Engineer: The target is the bacterial endoribonuclease YbeY: MITVKKLAKTPLPAIPLQPIAEAVFGSNYELSLVICGDKLSRQLNRAWRGKDRPANVLSFPLDKTMGEIFINARRIKSEAKKLNQTARARYLHLFIHGLLHLKGLDHGSRMDKQEQQLLAKWSNEKYHYRTRYRDGGDSRSRR

The starting nanobody, numbered sequentially along its chain, is: QVQLVESGGGLVQPGRSLRLSCAASGYDIRYFYSAWYRQAPGKQRELVASIRLVGSPKYADSVKGRFTISRDNGKNTVYLQMNSLKPEDTAVYYCNVLNGRYWGQGTQVTVSS

Analyst: All structures and binding effects here are computed, not measured.

Engineer: The first round is Phe32→Trp + Leu53→Val + Gly100→Arg. The binder's Phe32 packs against the target's Leu44 and Phe70, Leu53 meets Lys5 and Val34, and Gly100 has no stable partner. What happens?

Analyst: Predicted affinity increases, and this becomes the reference. Trp32 lies on the target's helical Leu44 and Ala47. Val53 contacts Val34 and Glu68, with a backbone hydrogen bond to the latter, while Arg100 finds no steady partner. The binder's Val54 also gains a backbone bond to the target's Ser32. A smaller residue at 53 may let CDR2 settle against the strands, though the edits' contributions can't be separated.

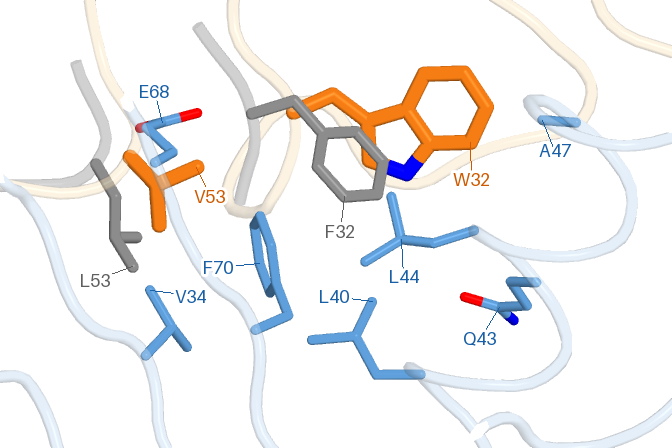
Leu53→Val and Phe32→Trp near the target's Val34, Leu44, Ala47 and Glu68, with old side chains gray, new ones orange and target residues blue. Only one of the repeated predictions is pictured each time, with dashes for its possible hydrogen bonds; some don't hold up in repeat predictions, and the text doesn't count them.

Engineer: Next is Lys58→Tyr + Asn99→Pro. Lys58 forms a salt bridge with the target's Glu30 and touches Met66. Asn99 bonds to the backbone of Pro61 and rests on Leu62.

Analyst: The pair is predicted to be very helpful and joins the reference. Both polar links disappear, but Tyr58 keeps Met66, and Pro99 nestles against the target's Trp48, Phe60 and Leu62. Proline plausibly suits that hydrophobic patch and stiffens CDR3, although the tyrosine may contribute too.

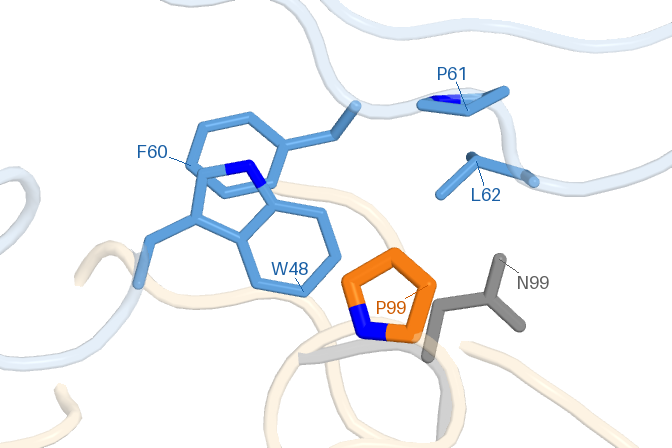
Asn99→Pro beside the target's Trp48, Phe60, Pro61 and Leu62.

Engineer: What about Tyr27→Phe + Val53→Glu + Leu98→Pro? On the target, Tyr27 bonds to Arg46, Val53 covers Val34, Glu68 and Phe70, and Leu98 meets Ala47, Trp48 and Phe60.

Analyst: Predicted affinity decreases sharply, so the reference stays. No reliable binding arrangement emerges, leaving no new contacts to read. A negative charge near the target's Glu68 could be costly, as could losing leucine's reach.

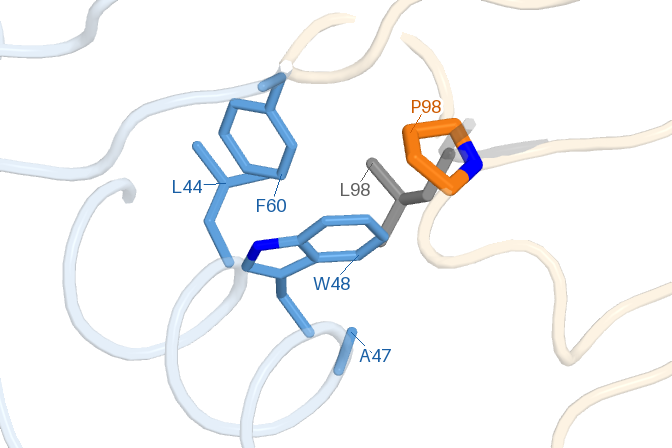
Leu98→Pro, overlaid on the earlier design's pose, with the target's Leu44, Ala47, Trp48 and Phe60.

Engineer: And Arg30→Glu alone? The binder's Arg30 has no lasting target contact.

Analyst: This edit is predicted to be helpful and is carried forward. The new glutamate just grazes the target's Lys5, while the binder's Tyr27 loses its bond to Arg46. Those contacts explain little, but a negative charge may suit the nearby lysine better than a positive one.

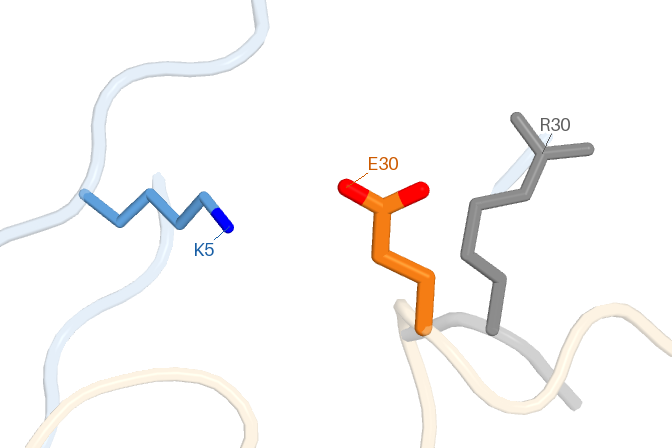
Arg30→Glu near the target's Lys5.

Engineer: Now Val53→Ile + Pro99→Ser. Val53 sits on the target's Val34, Glu68 and Phe70, and Pro99 on Trp48, Phe60 and Leu62.

Analyst: Together they are predicted to be very harmful, and neither is kept. Ile53 loses both packing and backbone bonding with Glu68. Ser99 bonds to the backbone of the target's Pro61 but gives up Phe60. Either loss could matter.

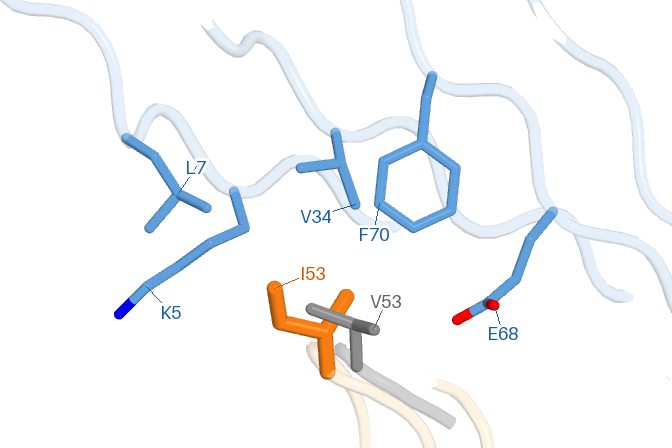
Val53→Ile among the target's Lys5, Val34, Glu68 and Phe70.

Engineer: How does Tyr31→Gln + Gly55→Leu + Pro99→Phe fare? Tyr31 leans on the target's Leu7 and Leu40, Gly55 skims Thr3, and Pro99 occupies the patch around Trp48.

Analyst: There is a large decrease in predicted affinity, so the reference holds. Gln31 has no steady partner, Leu55 meets the target's Ser32, and Phe99 trades Trp48 for Phe70. The binder's Arg52 and Val54 both lose their hydrogen bonds to Ser32, and Leu98 leaves Phe60. Added bulk may be displacing the loops while glutamine abandons a hydrophobic spot.

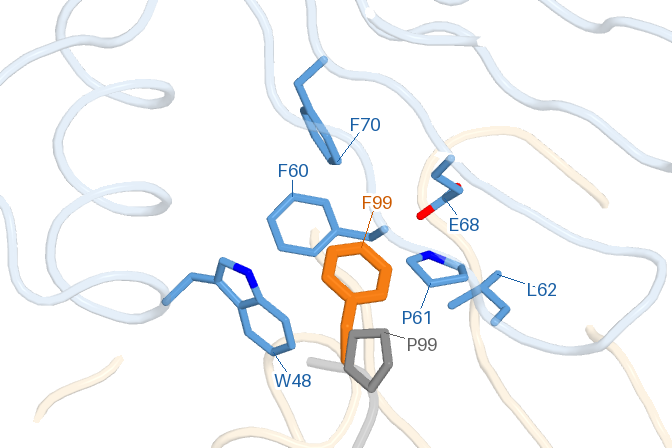
Pro99→Phe with the target's Trp48, Phe60, Leu62 and Phe70.

Engineer: Suppose the only edit is Val53→Leu, restoring the starting residue where valine touches the target's Val34, Glu68 and Phe70.

Analyst: That is predicted to be harmful, and valine stays. Leucine keeps Val34 but reaches toward the target's Lys5 and Leu7, losing Phe70 and Glu68, backbone bond included. The longer side chain apparently doesn't fit where valine sits.

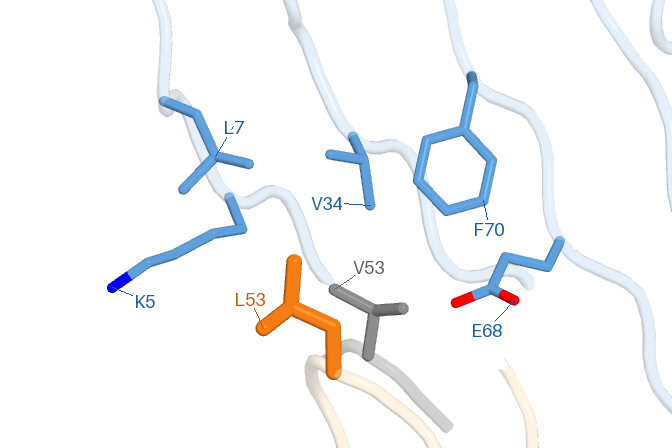
Val53→Leu amid the target's Lys5, Leu7, Val34, Glu68 and Phe70.

Engineer: Then comes Tyr31→Trp + Tyr33→Lys + Arg101→Tyr. Tyr31 contacts the target's Leu7 and Leu40, and Tyr33 touches Leu62. Arg101 lies on Trp48 and bonds to Ala47's backbone.

Analyst: Predicted affinity decreases steeply, and the edits are dropped. The complex has no dependable predicted pose, so any cause is a guess. Tryptophan may crowd the leucines, or lysine may bring charge to a nonpolar contact.

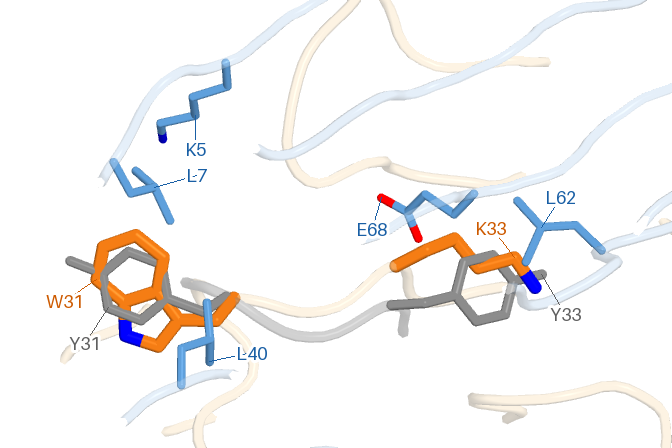
Tyr31→Trp and Tyr33→Lys near the target's Leu7, Leu40 and Leu62.

Engineer: What does Val53→Ile do by itself, given valine's packing on the target's Val34, Glu68 and Phe70 and its backbone bond to Glu68?

Analyst: Even alone it is predicted to be very harmful, so the reference is unchanged. Ile53 retains Val34, Phe70 and, this time, the backbone bond, but no longer packs against Glu68. That small change hardly explains so large a drop. Taken with leucine, it suggests there is little room beyond valine.

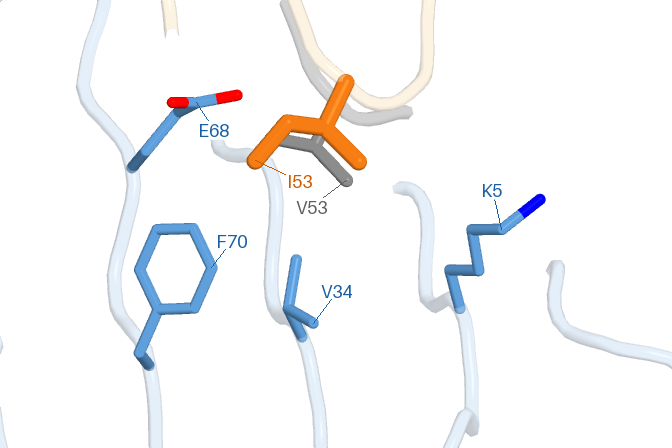
Val53→Ile beside the target's Val34, Glu68 and Phe70.

Engineer: Consider Pro99→Leu + Tyr102→Phe. Pro99 meets the target's Trp48, Phe60 and Leu62, while Tyr102 touches Ala47 and bonds to its backbone.

Analyst: A large decrease in predicted affinity rules this pair out. Leu99 keeps proline's partners and adds Pro61. Phe102 still touches Ala47 but has no hydroxyl for the bond, and the binder's Trp32 slips off the target's Gln43. The missing hydroxyl or the loss of proline's rigidity could be responsible.

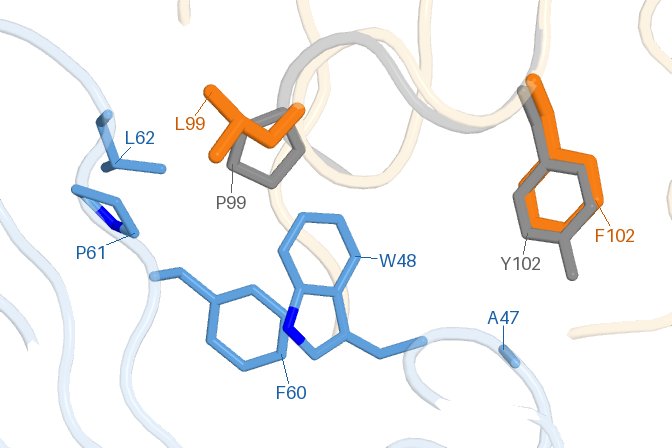
Pro99→Leu and Tyr102→Phe with the target's Ala47, Trp48, Phe60, Pro61 and Leu62.

Engineer: And Arg52→Lys + Leu98→His? Arg52 forms a salt bridge with the target's Glu30, bonds to Ser32 and packs along Leu62, Met66 and Glu68. Leu98 touches Ala47, Trp48 and Phe60.

Analyst: The combination is predicted to be very harmful and is discarded. Lys52 preserves everything except Glu68, but His98 makes no steady contact. The binder's Pro99 also loses Phe60, and Arg101 loses Trp48. This points toward polar histidine unsettling CDR3, without clearing the lysine.

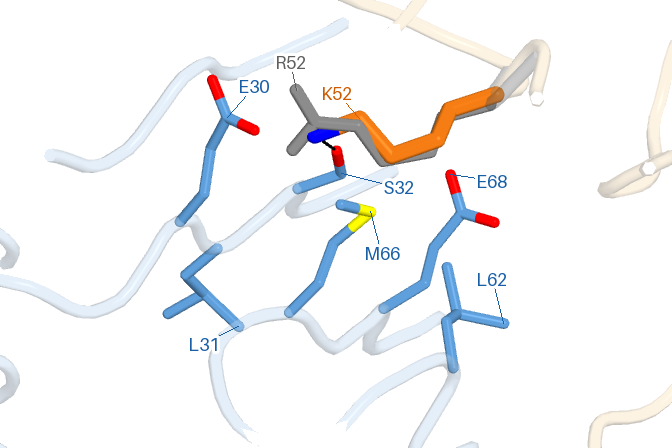
Arg52→Lys near the target's Glu30, Ser32, Leu62, Met66 and Glu68.

Engineer: This round has Glu30→Asp + Val54→Asn + Gly55→His. The binder's Glu30 brushes the target's Lys5, and Gly55 brushes Thr3. Val54 spans Thr3, Val4, Lys5 and Ser32, with a backbone bond to Ser32.

Analyst: Predicted affinity decreases, and the reference stands. Asp30 and His55 have no stable partners, and Asn54 keeps only Thr3. The bonds to the target's Ser32 from binder positions 52 and 54 vanish, though Tyr27 regains Arg46. Asparagine probably lies less well against these strands than valine.

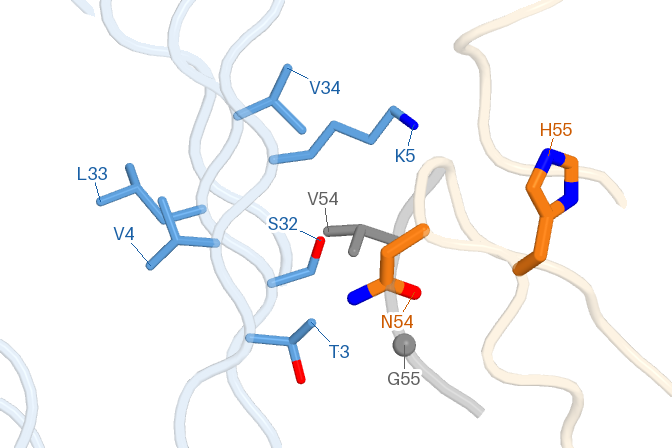
Val54→Asn and Gly55→His by the target's Thr3, Val4, Lys5 and Ser32.

Engineer: What of Arg52→Tyr + Val54→Met? Arg52 pairs with the target's Glu30, Val54 covers Thr3 through Lys5, and both bond to Ser32.

Analyst: These are predicted to be strongly harmful and aren't adopted. Tyr52 still packs on Leu62, Met66 and Glu68, but the salt bridge and both bonds to Ser32 are gone. Met54 holds only Thr3 and Lys5. Packing alone seems a poor substitute for that polar network.

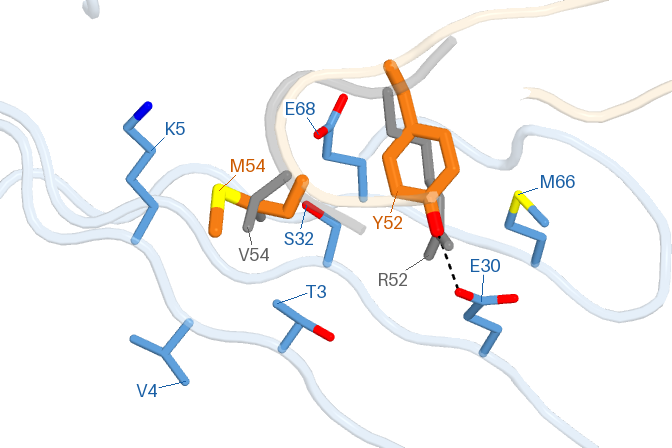
Arg52→Tyr and Val54→Met with the target's Thr3, Lys5, Glu30, Ser32 and Met66.

Engineer: How about Arg101→Ala, where arginine rests on the target's Trp48 and bonds to Ala47's backbone?

Analyst: It is predicted to be harmless, but with no clear gain the reference keeps arginine. Ala101 still touches Trp48 and loses the hydrogen bond, which suggests that bond and the long side chain add little.

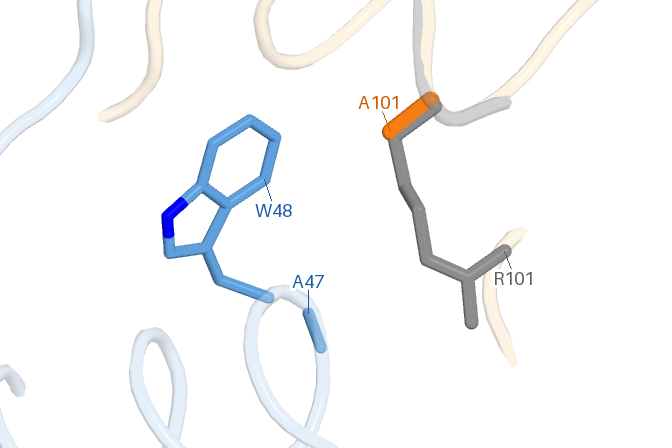
Arg101→Ala beside the target's Ala47 and Trp48.

Engineer: Take Tyr31→Val + Val53→Arg + Gly55→His. On the target, Tyr31 contacts Leu7 and Leu40, Val53 contacts Val34, Glu68 and Phe70, and Gly55 grazes Thr3.

Analyst: Predicted affinity decreases greatly, so nothing is carried forward. The binder shifts: Val31 moves to the target's Gln43 and Leu44, Arg53 only skims Leu7 and Leu40, and His55 skims Thr3. The binder's Trp32 swings toward Phe60 and Glu68, and Arg52 loses its salt bridge. Arginine is probably too large for valine's site, though the other edits may share the blame.

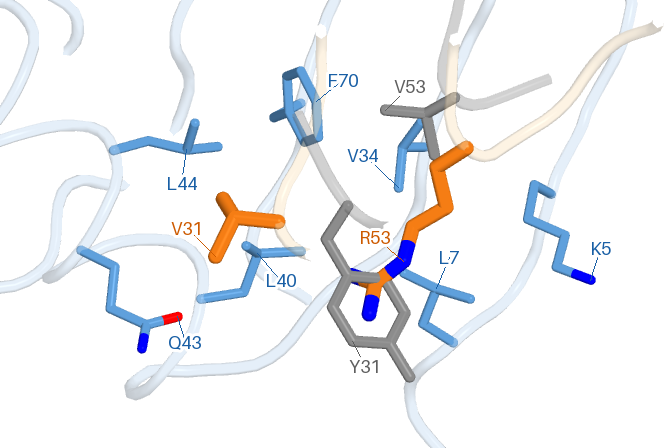
Tyr31→Val and Val53→Arg among the target's Leu7, Val34, Leu40, Gln43, Leu44 and Phe70.

Engineer: Which design comes out best overall?

Analyst: The reference from round four, carrying Arg30→Glu + Phe32→Trp + Leu53→Val + Lys58→Tyr + Asn99→Pro + Gly100→Arg. Its interface is confidently modelled, and its predicted affinity is far above the start's. Its sequence is: QVQLVESGGGLVQPGRSLRLSCAASGYDIEYWYSAWYRQAPGKQRELVASIRVVGSPYYADSVKGRFTISRDNGKNTVYLQMNSLKPEDTAVYYCNVLPRRYWGQGTQVTVSS

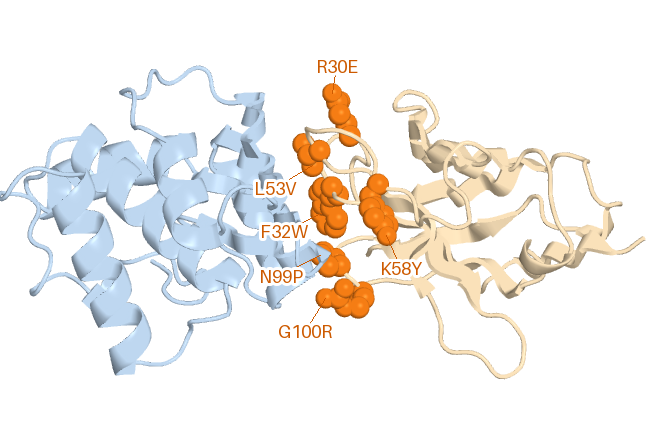
The whole final complex, with the target pale blue, the binder pale orange and side chains that differ from the start as orange spheres.

Engineer: So what does this target want from a binder?

Analyst: The predictions favor a close fit of CDR2 to the target's strands. The clearest preference is compact valine at binder position 53, against Val34, Glu68 and Phe70, where even leucine or isoleucine is costly. Glutamate is also preferred over arginine at binder position 30, near the target's Lys5.

The remaining preferences rest mostly on combined edits. They favor the binder's Arg52 and Val54 engaging the target's Glu30 and Ser32, with glycine at 55. Hydrophobic target surfaces are covered by Tyr31 on Leu7 and Leu40, Trp32 on Leu44 and Ala47, Tyr33 on Leu62, Tyr58 on Met66, and Leu98 and Pro99 around Trp48 and Phe60. Tyr102's hydroxyl may be worth keeping, while position 101 tolerates alanine. The predictions argue against enlarging positions 53 to 55, putting polar side chains on the hydrophobic patches, or giving up the bonds to the target's Ser32.